# Reshaping a nanobody against head decoration protein D

The surface our binder covers is a patch of strands and loops, with leucines, isoleucines and alanines lying among charged residues. It belongs to bacteriophage lambda head decoration protein D, from Brevibacillus, and the binder is a 122-residue nanobody.

Target sequence: MLTQDRNTKQMATADRLILPIAANTVIYQGGLVAINAAGEAVPAAATAGLKVAGRAEAHVDNRYSGTGENSIAVGRGIFLYRNSTANPVTAAQLLEDCFVEDDETVRVSTAGTNIRAGKVISLDAKGVWVEIR

Starting nanobody: QVQLVESGGGLVQAGGSLRLSCAASGLISSIFLVGWFRQAPGKEREFVAAILKDGDIYYADSVKGRFTISRDNSKNTQYLQMNSLKPEDTAVYYCAAVVIRGGGRPTADIYWGQGTQVTVSS

In silico complex, binder last:
Amino acid sequence: MLTQDRNTKQMATADRLILPIAANTVIYQGGLVAINAAGEAVPAAATAGLKVAGRAEAHVDNRYSGTGENSIAVGRGIFLYRNSTANPVTAAQLLEDCFVEDDETVRVSTAGTNIRAGKVISLDAKGVWVEIR
Amino acid sequence: QVQLVESGGGLVQAGGSLRLSCAASGLISSIFLVGWFRQAPGKEREFVAAILKDGDIYYADSVKGRFTISRDNSKNTQYLQMNSLKPEDTAVYYCAAVVIRGGGRPTADIYWGQGTQVTVSS
């Protein structure tokens, strides 16, 4: 029987993750975040081995710190990212995957490295609505 | 849940027309996008046409100018008018609905109908 309050921990929910940030790395609020092969958060890029984790929920500067000294919260959900000008997502990709161009931009697949960003839910003039789970 | 029922498929000669219907029931007030996809034997499912909740309409290049999507909100039904049909249009046609559930981190649920066969003979 409890005689005082207890701090009952919970696991992170499926819609939010807390990740250690790679050394010498800045993550900007709102950017696409990926996990590298070492399990560290980095800005998303078309780089082999990355797996998109979500949208950065804060700006965190880890440039002068070692791995894991700072962490980033990333959110899962439906987010508006820029559409590539060179390799634009079109209506043909509705309910299909789109791919990372950079940490603010998504594109269709290309002949090079294709890192999945998420599912295309809709398009508008400002970009691509991407579901990241 | 949303349930989708397609109808209007059948056999038609090349150059002919068919009108497909997709009737939605259940929790339909949150439907964000309703669309048509098709899958021919041995091929991947491909996008055909969609109409968003706000009325924006999209077509695949292969059907643009021949197919017209519309909806009747009073009947919760969308229509795909298919004209100038070609043998290449032969496929099972699926209706899909995207429901966006709210909260702090919205998610998309995708509901599919069972499909209706369209066969275009030469």

None of these binders has been made or tested; structures and outcomes alike are computed. Numbering runs sequentially along each chain, without an antibody scheme, and CDR1 to CDR3 are the nanobody's binding loops. Each mutant is made from, and compared with, the baseline: the best nanobody so far.

## F32Y/P106V

In CDR1, F32 rests on target I121 and S122; in CDR3, P106 grazes target G77 and I78. Does this mutant hold on more tightly?

Result: Seemingly not; its predicted grip stays similar, so we keep the baseline. Y32 adds contact with target M11 and a hydrogen bond to S122, while V106 meets target A12, T13 and I78. Extra contacts need not mean improvement.

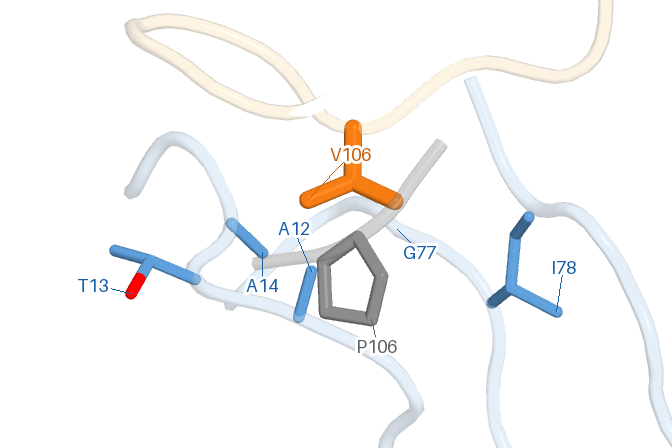
P106V, with the old side chain gray, the new one orange, and target A12, T13, A14, G77 and I78 blue. Dashes in these pictures mark polar contacts in a single prediction; the text counts only contacts that most of the models share.

## R105Y/I110T

In CDR3, R105 hydrogen-bonds to the backbone of target D15 and forms a salt bridge with E57, while I110 lies against target L95 and K119. Is binding diminished?

Result: Yes, predicted binding is diminished, and the mutant cannot be placed reliably. Losing either the salt bridge or isoleucine's nonpolar bulk could be responsible.

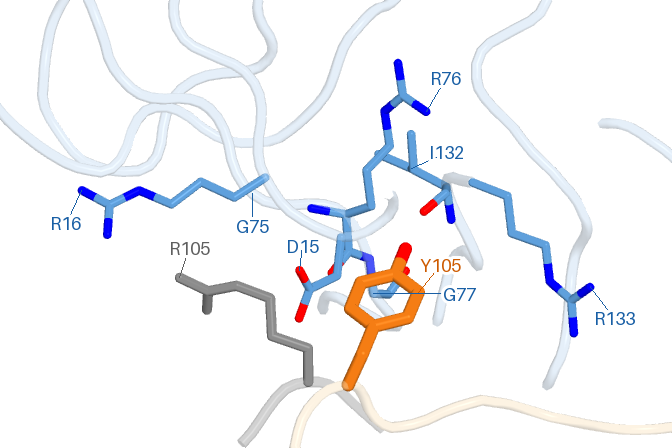
R105Y laid onto the baseline pose, near target D15, R16 and R76.

## F32L/A108D

F32 covers target I121 and S122. CDR3's A108 also touches I121, and its backbone hydrogen-bonds to target E131 and R133. We need a binder at least as good as the baseline: does this one clear that bar?

Result: No, it is predicted to fall far short, with no dependable pose. Aspartate may be repelled by target E131, though the lost aromatic ring could also matter.

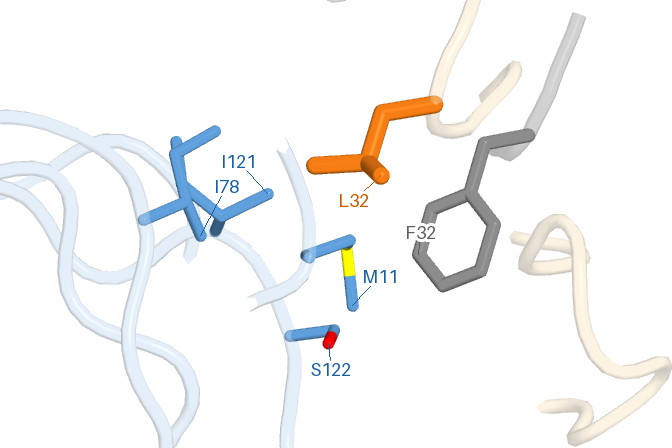
F32L beside target M11, I78, I121 and S122.

## Y58G/D109P

CDR2's Y58 contacts target A91 and hydrogen-bonds to the backbone of L123; CDR3's D109 brushes target R133. Can we regard these changes as beneficial?

Result: No, they are computed to be very detrimental, leaving the binding geometry uncertain. Glycine removes a whole side chain, and proline may distort the backbone beside binder A108.

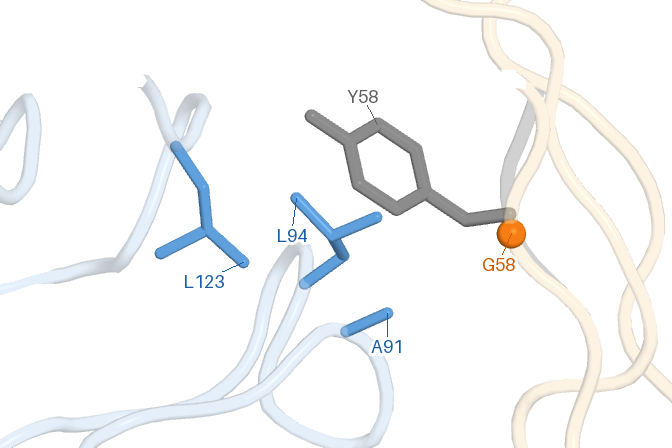
Y58G laid onto the baseline pose, near target A91, L94 and L123.

## F32L/L52F

F32 sits on target I121 and S122, and CDR2's L52 just reaches the same serine. Does swapping their side chains tighten the hold?

Result: Seemingly not; the predicted grip loosens greatly, and no clear pose emerges. Both mutants containing F32L fare badly, casting suspicion on it, but neither isolates it.

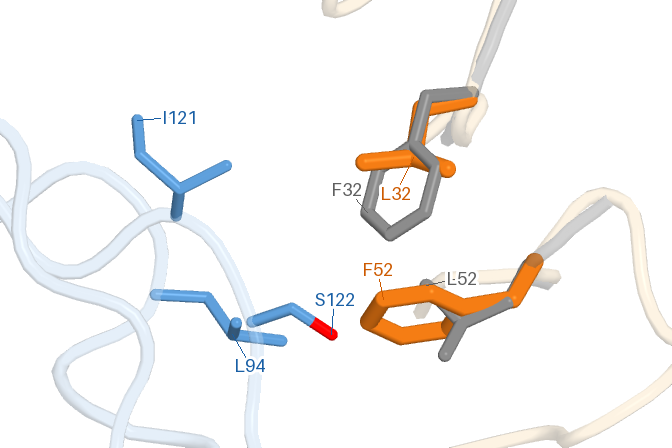
L52F and F32L laid onto the baseline pose, with target L94, I121 and S122.

## R105Y/T107V

R105 engages target D15 and E57 but lies near the like charges of R16 and R55. Nearby in CDR3, T107 skims target I78, E131 and R133. Is binding diminished here?

Result: No, predicted binding is about the same, and the baseline stays. Y105 rests on target D15, and V107 remains peripheral. The salt bridge looks dispensable, which points toward I110T in the earlier loss, unless T107V compensates here.

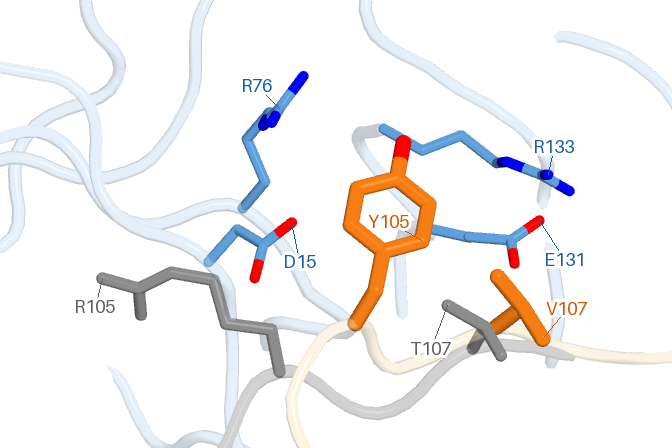
R105Y and T107V, with the old binder laid onto the new pose, near target D15, R76, E131 and R133.

## V98Y/A108E

CDR3's V98 presses against target L95, and A108 against target I121. Does this mutant at least match the baseline?

Result: No, it falls far short in the prediction, without a trustworthy pose. Both side chains grow, so crowding is plausible, and negative charge again arrives near target E131.

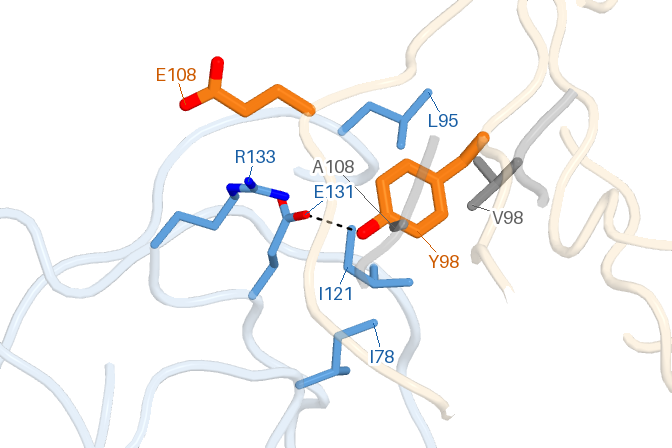
V98Y and A108E with target L95, I121, E131 and R133.

## L33V/V98F

CDR1's L33 touches target L94, while V98 touches target L95. Do these changes benefit engagement?

Result: No, they are predicted to be strongly detrimental, and the contacts are unresolved. Both changes keep nonpolar character, suggesting that shape matters at this pair of leucines.

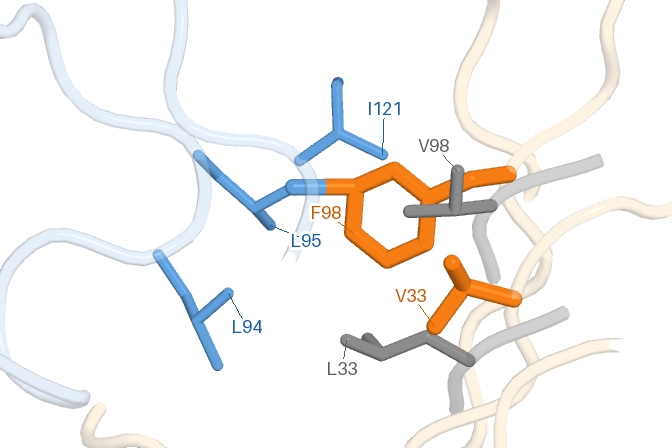
V98F and L33V with target L94, L95 and I121.

## F32S/I100L

F32 lies over target I121 and S122, and CDR3's I100 meets target I78. Does this mutant grip more tightly?

Result: Seemingly not; its modelled grip loosens, and its placement is uncertain. Serine may cover too little of target I121, or leucine's different branching may suit target I78 less well.

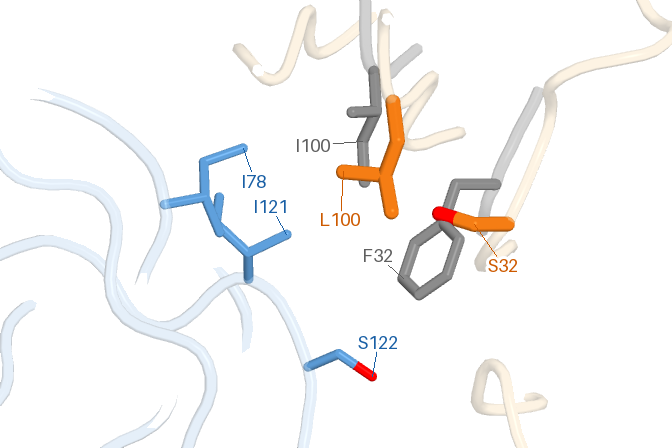
I100L and F32S with target I78, I121 and S122.

## R105S/I110W

R105 reaches target D15 and E57, while I110 leans on target L95 and K119. Does binding suffer?

Result: Yes, predicted binding is greatly diminished, with no convincing pose. Tryptophan may be too bulky at 110, although shortening 105 could contribute.

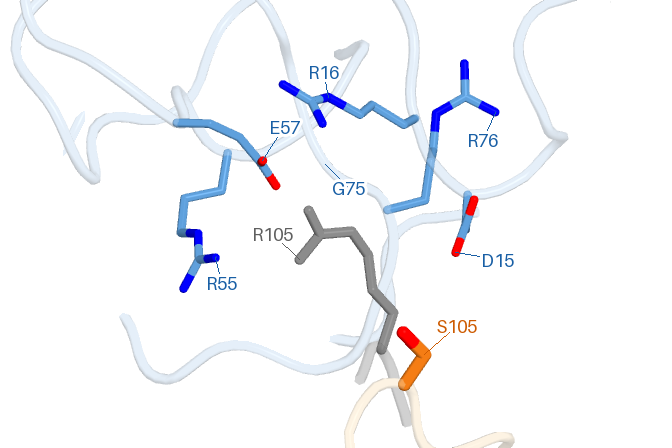
R105S laid onto the baseline pose, near target D15, R16, R55 and E57.

## L52V/R105Y

L52 only brushes target S122; R105 pairs with target E57 close to the positive R16 and R55. Does this mutant clear the bar set by the baseline?

Result: Yes, and it is predicted to surpass it, so both changes carry forward. Y105 nestles against target D15, G75, R76 and F79 and hydrogen-bonds to E57, while V52 stays marginal. Tyrosine plausibly adds packing and relieves repulsion. Yet R105Y brings no gain with its earlier partners, so L52V may matter in a way the contacts do not explain.

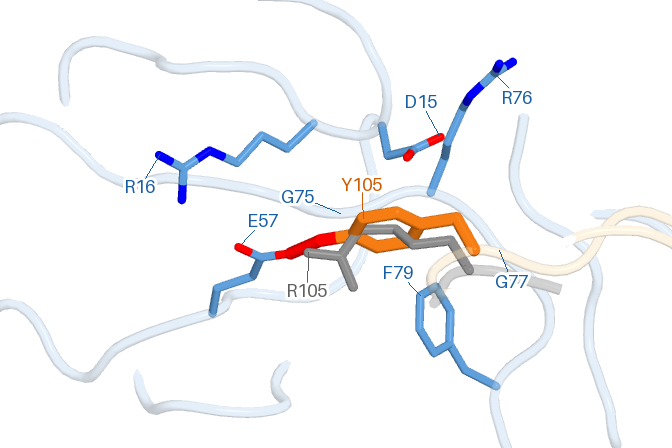
R105Y among target D15, E57, G75, R76 and F79.

## V98L/A108S

V98 still meets target L95. A108 touches target I121, its backbone hydrogen-bonded to E131. Can we count these changes as beneficial?

Result: No, they are computed to be highly detrimental, and no reliable pose remains. Every mutant enlarging 98 or 108 fares badly, suggesting tight quarters, though neither position is changed alone.

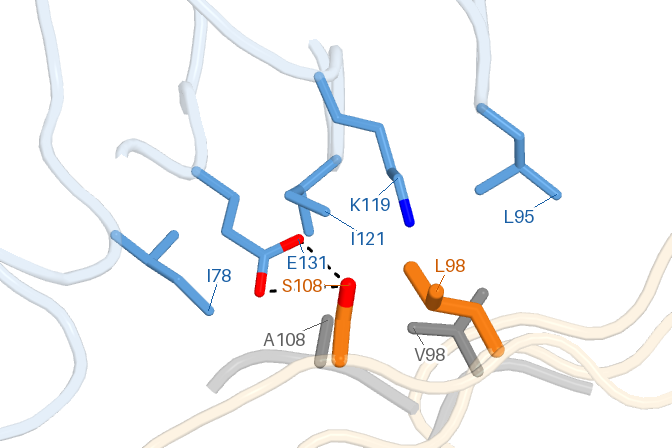
A108S and V98L with target L95, K119, I121 and E131.

## Y58L/Y59K

Y58 now contacts target A91, L94 and L123 and hydrogen-bonds to L123's backbone. Its CDR2 neighbour Y59 grazes target A91. Does this mutant hold on more tightly?

Result: Seemingly yes; its predicted grip tightens, and it becomes the baseline. L58 packs only against target L94, and binder L33 regains its contact there. K59 hardly touches the target. A better fit around target L94 may outweigh the lost hydrogen bond, but the two changes cannot be separated.

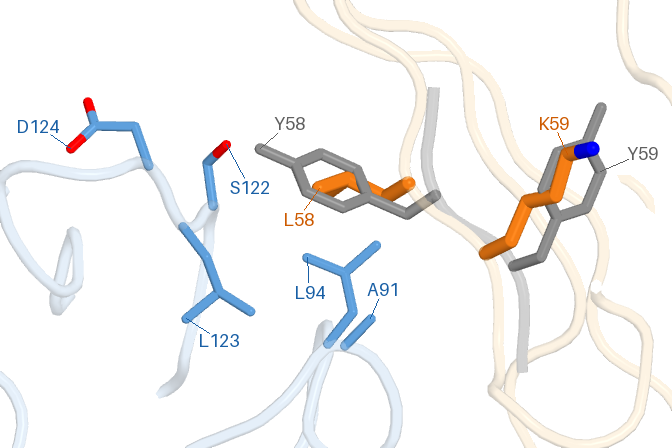
Y58L and Y59K near target A91, L94 and L123.

## G102Y/P106Y

In CDR3, G102 has no lasting target contact, and P106 skims target G77. Is binding diminished with tyrosines here?

Result: No; predicted binding is enhanced, and we keep both. Y106 settles on target I78, binder Y105 gains contact with target G77, and Y102 finds no steady partner. The added packing may help, as may an altered loop shape.

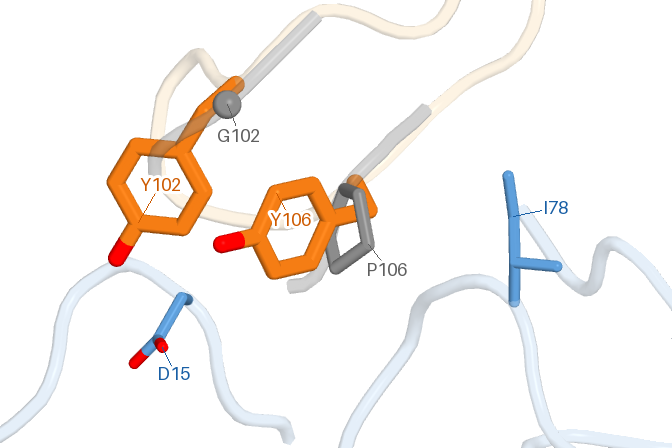
P106Y and G102Y with target D15 and I78.

## V52D/L58V

V52 lightly touches target S122, and L58 rests on target L94. Is this mutant at least as good as the baseline?

Result: No, it is predicted to fall far short. D52 makes no steady contact, V58 merely brushes target A91, and binder L33 loses target L94. Uncovering that leucine is a likely cost, and the new charge may add to it.

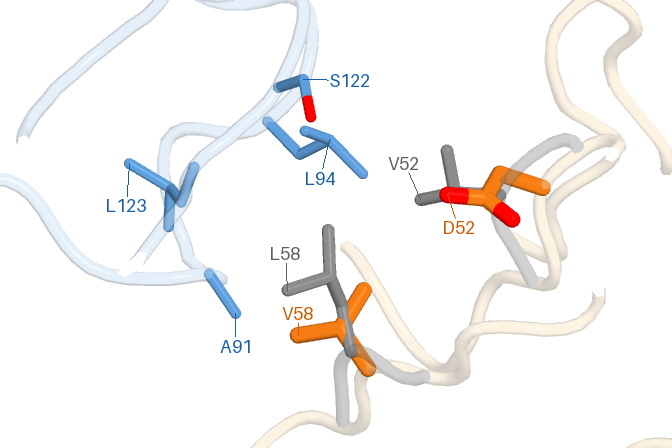
L58V and V52D near target A91, L94, S122 and L123.

## What does this target want?

The best design carries L52V/Y58L/Y59K/G102Y/R105Y/P106Y. It is predicted to be far better than the start, with moderate confidence in its modelled interface.

Final nanobody: QVQLVESGGGLVQAGGSLRLSCAASGLISSIFLVGWFRQAPGKEREFVAAIVKDGDILKADSVKGRFTISRDNSKNTQYLQMNSLKPEDTAVYYCAAVVIRYGGYYTADIYWGQGTQVTVSS

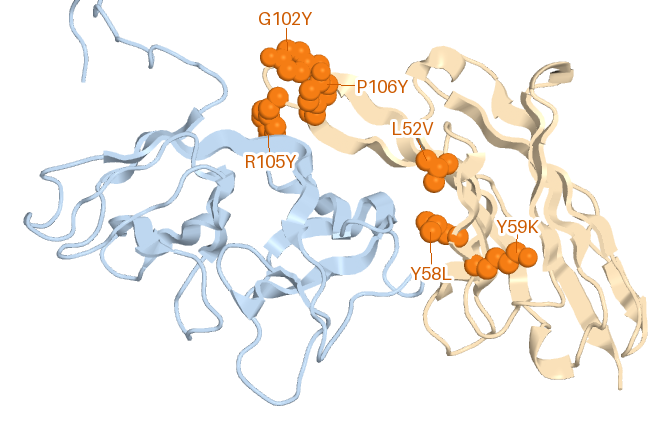
The final complex, with the target pale blue, the binder pale orange and the changed side chains as orange spheres.

The predictions favor a closely fitted nonpolar core. Binder L33, L58 and framework F47 cover target L94; binder V98, I110 and framework F37 cover target L95; and binder F32 and A108 cover target I121. The backbone of A108 also hydrogen-bonds to target E131 and R133, and binder D109 forms a salt bridge with that arginine.

They also favor an aromatic ring at binder position 32, valine at 52 and leucine at 58. Tyrosine suits 105, against target D15, R76, G77 and R133, and 106, where it joins binder I100 on target I78.

Because the changes all come in pairs, each preference is an inference. On that footing, the predictions argue against enlarging binder positions 98 or 108, shortening 33 or 58 to valine, replacing I110 with threonine or tryptophan, and placing negative charge at 52 or 108.